# Remodelling a helical minibinder on a HAD family phosphatase

The target, a HAD family phosphatase from Eubacteriales Family XIII, offers a mixed surface. Nonpolar and aromatic side chains (W20, F48, M72, F113, F168) lie among acids (D21, D44, E112, D141) and exposed loop backbone. A binder must bury greasy surface against the first group while satisfying the polar groups around it. The poses and the binding outcomes described here are all computed predictions, not laboratory results.

Target sequence: MTALHIFDCDGTLLDSMRMWDNISSDYLRSLGIQPPADLAEILDPLTFPESVRYLVNHFDLDDYENTSRGLMDRVLWHYENDLELFPGIQEELETVSRTGEPMIILTNSPREFVEAGLRRTGIRHYFSRLFVSQELGISKDDPEIFRVVCREMSVPPEDALVYEDSAFAIQAAREAGCRVKEYDRYR

The starting design is a 68-residue helical minibinder, and it serves as the first template.

Starting binder sequence: MRLSEEELRRELREVRRHYRREAFRLYLYLLLNSGSGSSSASAEYAERYRELYRQMRRLVERILRRYS

Folding the sequences together gives this model.
């Protein structure tokens, strides 16, 4: 194959970034706790471990481990139950699939979440491979991740088209020599 | 090319939001793959978190150079 299609998932295929940005409030609501209107502002300067400790102490939750697992379970629940494709994505994937060229996912999200979301939305079957940045040990901000994925697929970067909404990943893909189709979800 | 103050604030906010999401996804990845909270998973998170932080700092420095 002389061409490859590399799809980002969250923010490109799945309309999931609002869920990620609001998961702490969502988790509190799932416990019957009304989150304060300014929770996002309170958590914004905190690291993630500090955010979990804040939730435990301020809302008198069980402990750090149970709260961390609860947040994880809420994220998975959304991938399994209510995240949707952006408009037009299914048609675009069908159009690309008719080329017969390989289609793969490259994501910053854990495999279990992305698999659930792709299956729920009915698009998992388009993708022959799913690459996860944490499994590769390389950030999507680093051009090397695109070179590694292209090498794994036996395609030179200049023959790969990357589908992305993140400015950081777009820049990295171009620096690696890939062509990019950008999605402006957050302008 | 130089950034306006408003453009600077916008770009720094985008970097911070990106960094927070990446750190959170890293944490959940390690939680899913470490089983019941092993100490080696905690050390791995701290090291990989530090690398994300260094990447964020490099982006911030690049943006600040365009402001001044």

Its first helix supplies most of the interface. Binder F24, L28, L31 and L32 cover the nonpolar surface, while R16, R17 and R21 pair with target acids. The second helix adds a few contacts, among them R48 and Q55. Each mutant below is compared with the template current at that point.

## R48T

Binder R48, on the second helix, hydrogen-bonds to the backbone of the target's Q134. The edit puts a short, uncharged threonine there.

Computed annotation for R48T: affinity-reducing. T48 makes no lasting contact with the target, probably because its side chain is too short to replace arginine's reach. The template is unchanged.

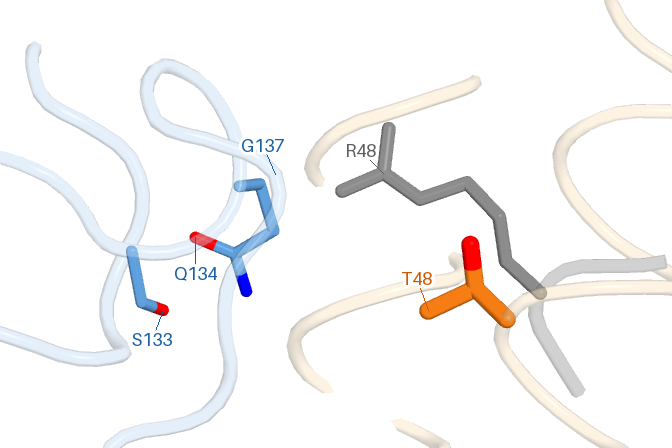
R48T, with the old side chain in gray, the new one in orange and the target's S133, Q134 and G137 in blue. Dashes in these pictures mark polar contacts in a single prediction; the discussion ignores those that don't recur across predictions.

## E22T/F24L/L26K/Y27F

Four first-helix residues change together. E22 hydrogen-bonds to the target's N108, F24 packs against W20, I23, F48 and V75, and L26 sits at the margin near Q134. Y27 packs on F48, Y64 and S68 and hydrogen-bonds to the latter two.

The mutant is predicted to be much less potent at binding the target than the template, which stays. L24 keeps only W20 and F48, F27 keeps its packing without the hydrogen bonds, T22 hardly meets N108, and K26 gains Q134. Lost polar contacts may contribute, but the four effects cannot be separated.

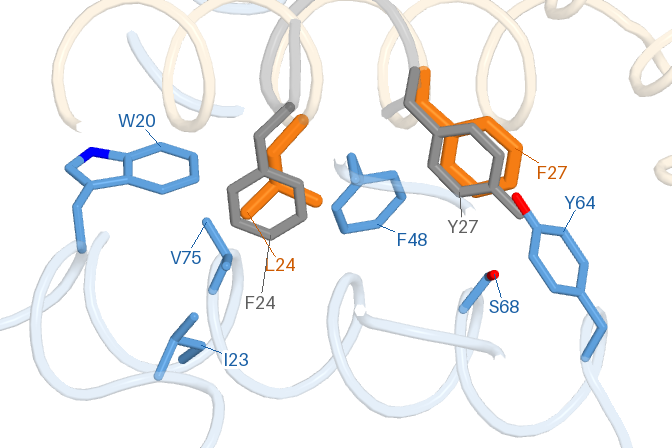
Y27F and F24L, with the target's W20, I23, F48, Y64, S68 and V75.

## R25Q

Binder R25 packs against the target's W20 and N108. Glutamine is shorter and neutral but still polar.

Predicted affinity for R25Q stays about the same, and the template is kept. Q25 holds both contacts and adds a hydrogen bond to S109, while the neighbouring Y27 loses its contacts with Y64. These changes may offset one another.

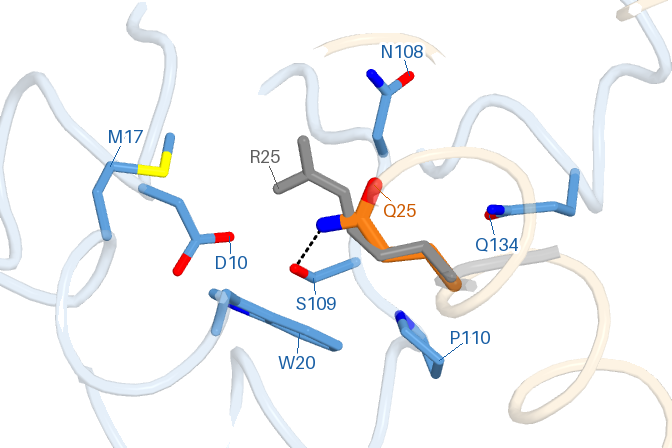
R25Q, with the target's D10, M17, W20, N108, S109, P110 and Q134.

## F24M

Here F24, packed on the target's W20, I23, F48 and V75, becomes methionine, which is nonpolar but not aromatic.

The modelled binding call is essentially unchanged relative to the template, which remains in place. M24 still packs on W20 and F48 but gives up I23 and V75. Retained nonpolar character may be enough to hold the prediction level.

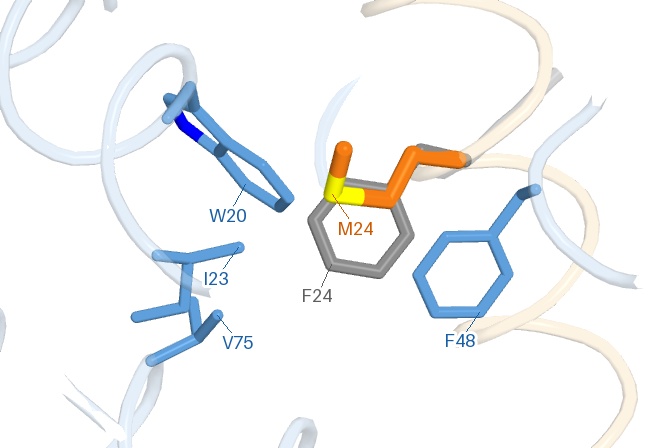
F24M, with the target's W20, I23, F48 and V75.

## L28F

Binder L28 packs on the target's W20, M72 and F113. The edit swaps its aliphatic side chain for a larger aromatic one.

L28F is expected to leave the complex about as strong as before, so the template stands. F28 reaches further, adding F48, L71 and V75, yet binder L32 loses F113 and Y27 loses its hydrogen bond to S68. The extra packing may be paid for by its neighbours.

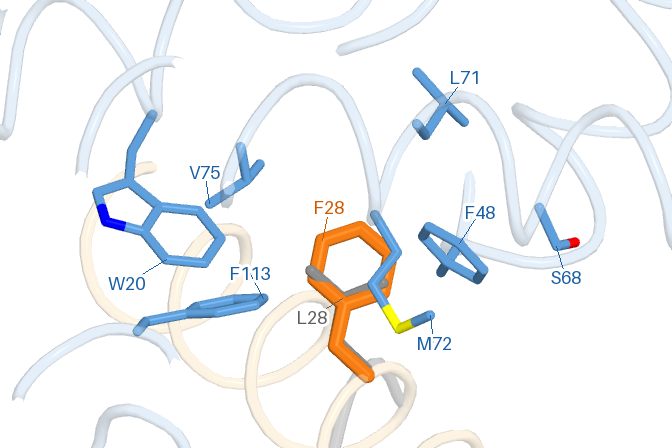
L28F, with the target's W20, F48, S68, L71, M72, V75 and F113.

## H18Y/E22A/F24L/R25M

Binder H18 packs on the target's D141 and F168 and hydrogen-bonds to D141. E22 hydrogen-bonds to N108, F24 covers the W20 and F48 region, and R25 lies on W20 and N108.

Computed annotation for this mutant: affinity-reducing, and the template is retained. Y18 keeps its packing and hydrogen-bonds to the backbone of D141, L24 keeps W20 and F48, and M25 adds S109. A22 has no lasting contact. The lost polar contact of E22 is a plausible contributor, though no edit is isolated.

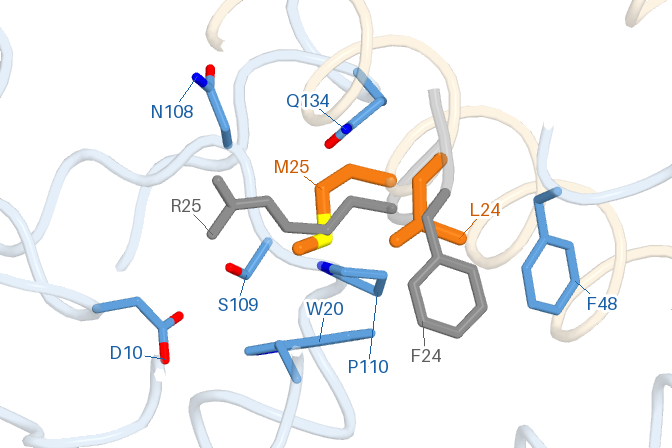
R25M and F24L, with the target's D10, W20, F48, N108, S109, P110 and Q134.

## H18N/F24L/Y27R/L32F

This mutant again alters H18, F24 and Y27, with the contacts already described, and also L32, which packs on the target's M72, P110 and F113.

It is predicted to be far less potent than the template, which carries on. The model cannot place this binder reliably, so no new contacts can be read. One possible factor is the charge that Y27R brings to a largely nonpolar neighbourhood, but the edits came together.

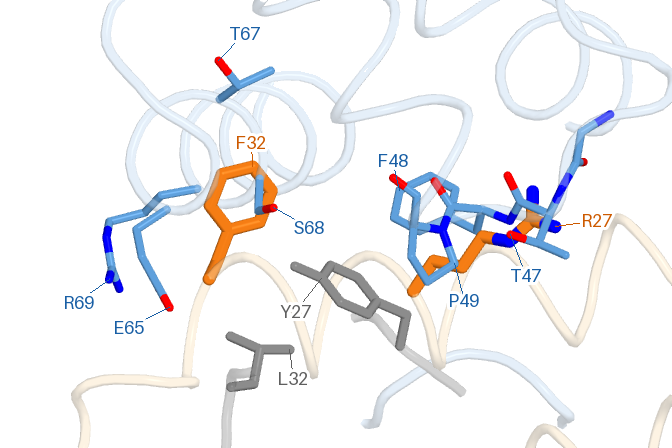
Y27R and L32F, laid onto the earlier design's pose, with the target's L46, T47, F48, P49, E65, T67, S68 and R69.

## H18Y/R25Q/Y27F/S38I

Three first-helix edits join one on the second helix, where S38 has no lasting target contact. H18 touches D141 and F168, R25 touches W20 and N108, and Y27 contacts F48, Y64 and S68.

Predicted affinity goes up, and all four edits enter the template. Y18 packs on F168 and hydrogen-bonds to N108. Q25 keeps W20 and N108 and bonds to S109, while F27 retains only F48. I38 now packs on Y64 and E65, and E22 shifts its hydrogen bond from N108 to S139. New nonpolar contact by I38 may help, but the gain belongs to the set.

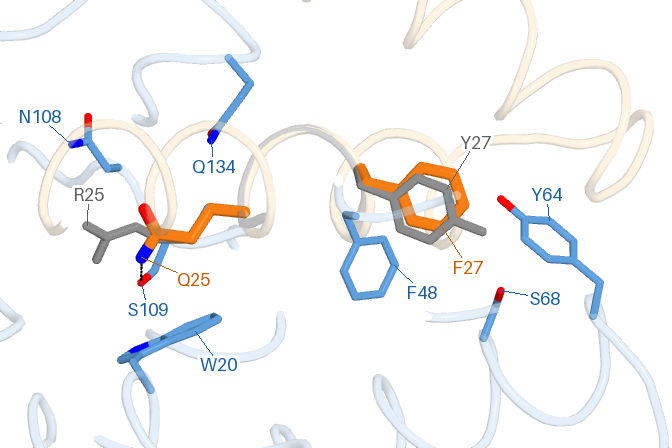
R25Q and Y27F, with the target's W20, F48, Y64, S68, N108, S109 and Q134.

## R20K

In the new template, binder R20 hydrogen-bonds to the backbone of the target's L43 and L46 and to S51. Lysine keeps the positive charge.

The modelled binding call is about level with the template, which is not replaced. K20 bonds to the backbone of L43, D44 and L46 but loses S51. Either cationic side chain can apparently serve this stretch of backbone.

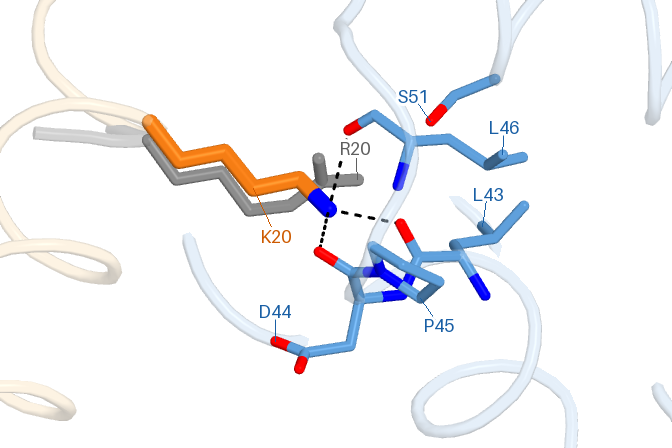
R20K, with the target's L43, D44, P45, L46 and S51.

## Q25F

Q25 packs on the target's W20 and N108 and hydrogen-bonds to S109. Phenylalanine is bulkier and cannot make that bond.

Q25F is expected to weaken the complex severely, and the template stays. F25 packs on D10, W20, Y79, S109 and P110, so contact is not lacking. The missing hydrogen bond may matter, though the contacts do not fully explain so large a drop.

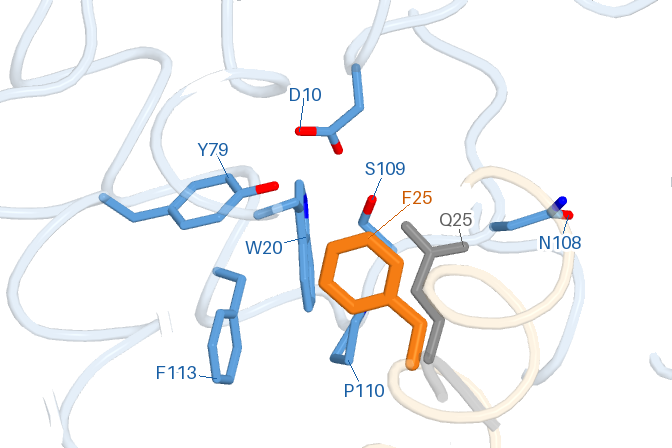
Q25F, with the target's D10, W20, Y79, N108, S109, P110 and F113.

## L32W

Binder L32 packs on the target's M72, P110, E112 and F113. Tryptophan is much larger and can hydrogen-bond.

Computed annotation for L32W: roughly affinity-neutral, with no change of template. W32 drops P110 but gains L76 and a hydrogen bond to E112. Elsewhere R20 loses S51 and Y29 loses P110, which may cancel the benefit.

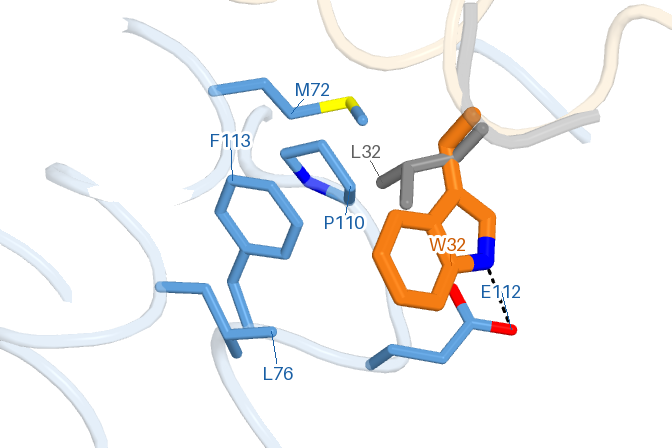
L32W, with the target's M72, L76, P110, E112 and F113.

## Q25N

Q25 is edited again, this time to asparagine, which has the same amide on a shorter side chain.

The mutant is predicted to be far less potent than the template, which persists. N25 packs only on P110, losing W20, N108 and the bond to S109. The amide alone seems insufficient without glutamine's length.

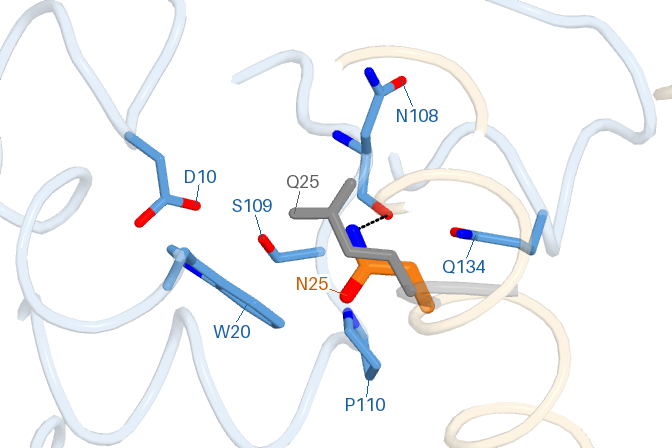
Q25N, with the target's D10, W20, N108, S109, P110 and Q134.

## R20L/L26F/L31M/Q55I

R20 bonds to the target's L43 and L46 backbone and to S51. L26 is marginal, L31 packs on S68, R69 and M72, and Q55 hydrogen-bonds to S139.

Predicted affinity goes down sharply, and the template is kept. L20 only grazes D44 and L46, F26 gains Q134, M31 keeps its contacts, and I55 packs on D141. Nonpolar side chains cannot replace the hydrogen bonds of R20 and Q55, a likely but unisolated factor.

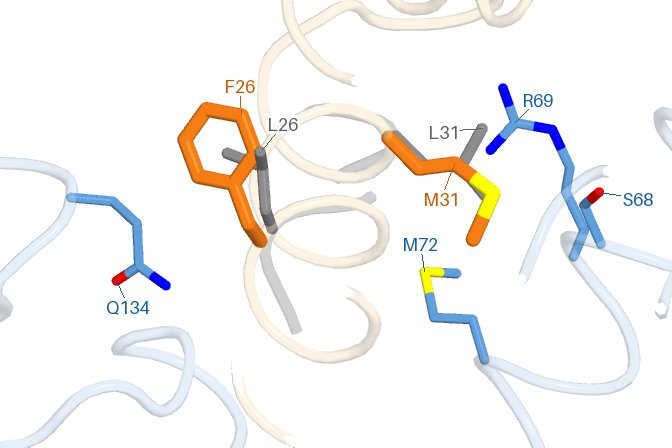
L31M and L26F, with the target's S68, R69, M72 and Q134.

## R16Y/E22K/G37N/R48T

R16 forms a salt bridge with the target's D44, E22 packs on N108 and bonds to S139, G37 sits marginally near R69, and R48 bonds to the Q134 backbone.

The modelled binding call is weakened relative to the template, which remains. K22 keeps S139 and gains a salt bridge with D141, but Y16, N37 and T48 have no lasting contact. Losing two arginine interactions may outweigh that gain; R48T also scored worse alone on the earlier template.

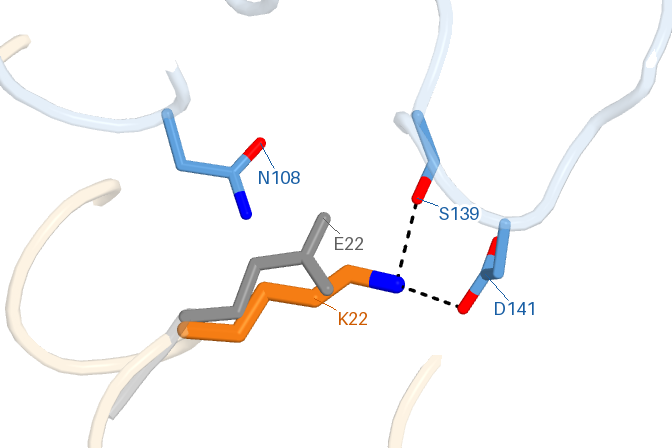
E22K, with the target's N108, S139 and D141.

## F24I

F24 now packs on the target's W20, I23 and F48. Isoleucine is smaller and aliphatic.

F24I is expected to strengthen the complex, and it joins the template. I24 keeps W20 and F48, and the neighbouring F27 gains P49 and S68. The smaller side chain may let F27 pack more fully.

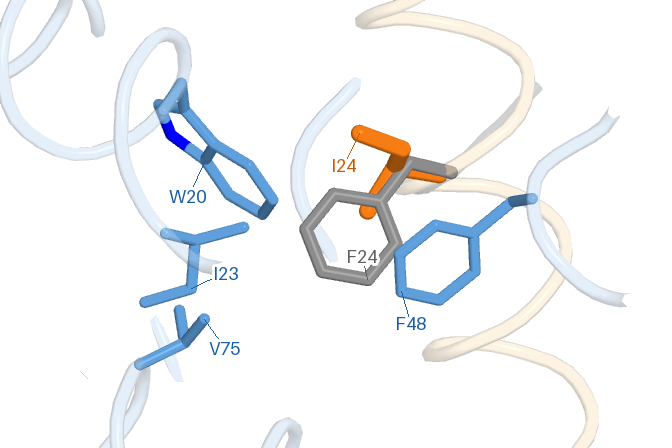
F24I, with the target's W20, I23, F48 and V75.

## L31P

Binder L31, mid-helix, packs on the target's S68, R69 and M72. Proline lacks the backbone NH used in helical hydrogen bonding.

Computed annotation for L31P: strongly affinity-reducing, so the template holds. P31 touches only M72, and R20 loses the L46 backbone. Disruption of the helix is the likely cause.

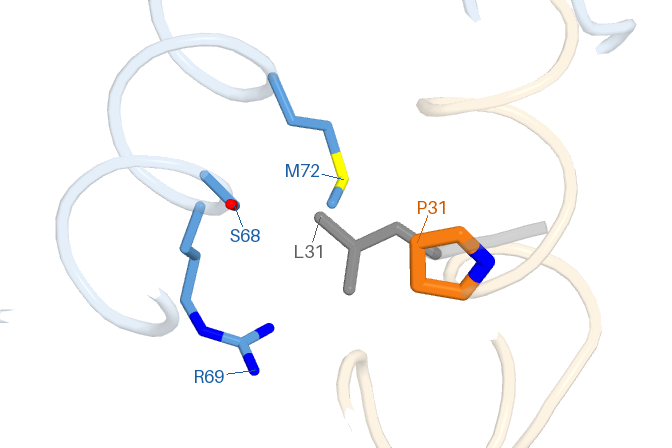
L31P, with the target's S68, R69 and M72.

## R20G/R21S/I38V/R48I

R20 bonds to the backbone of the target's L43 and L46, R21 packs on M17 and W20, I38 on Y64 and E65, and R48 bonds to the Q134 backbone.

The mutant is predicted to be far less potent than the template, which stays. Its placement is too uncertain to read contacts. Removing three positive charges beside an acidic target may contribute, but the edits are not separable.

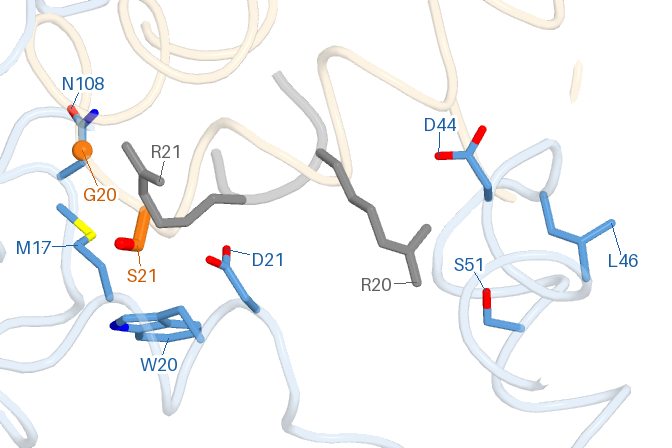
R21S and R20G, laid onto the earlier design's pose, with the target's M17, W20, D21, D44, L46, S51 and N108.

## Y19F

Binder Y19 has no lasting target contact, and the edit removes only its hydroxyl.

Predicted affinity stays about the same, and the template is not replaced. F19 also leaves the target alone, consistent with a position outside the interface, although R20 loses its bond to the L46 backbone.

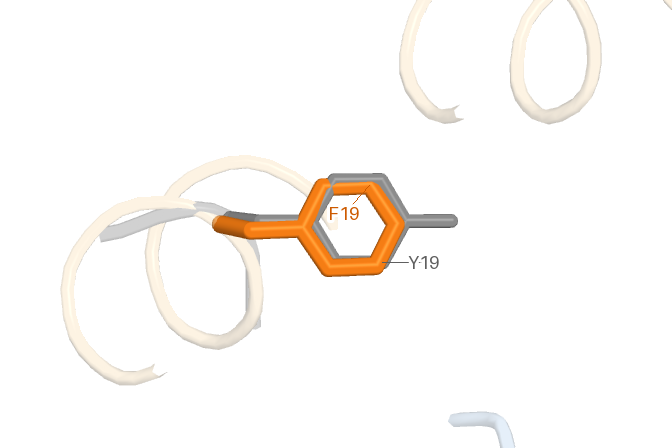
Y19F, with no target residue close enough to be drawn.

## The final design

The best design is the starting binder carrying H18Y, F24I, R25Q, Y27F and S38I, and it is predicted to bind better than the start.

Final binder sequence: MRLSEEELRRELREVRRYYRREAIQLFLYLLLNSGSGISSASAEYAERYRELYRQMRRLVERILRRYS

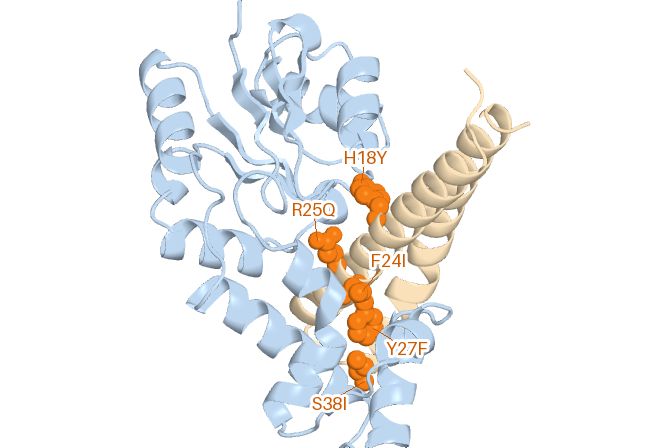
The whole final complex, with the target in pale blue, the binder in pale orange and the side chains that differ from the start as orange spheres.

## What this target wants from a binder

The predictions favor a first helix with a nonpolar face. Position 24 should be nonpolar and need not be aromatic: isoleucine improves on phenylalanine and methionine matches it, while leucine appears only in losing groups. Positions 28 and 32 tolerate larger aromatics singly, without gain. Position 31 should keep a helix-compatible nonpolar residue and avoid proline.

Polar positions are more exacting. Glutamine suits position 25, beside the target's W20, N108 and S109, whereas phenylalanine and asparagine are both predicted to cost heavily. Position 20 favors arginine or lysine for the L43 and L46 backbone; leucine and glycine there occur only in losing groups. Arginine at position 48 is worth keeping for the Q134 backbone.

Other lessons are tentative. Tyrosine 18, phenylalanine 27 and isoleucine 38 arrived within a winning group, but the first two also occur in losing ones. Replacing E22 has only been seen in losing groups, so keeping it is the cautious choice.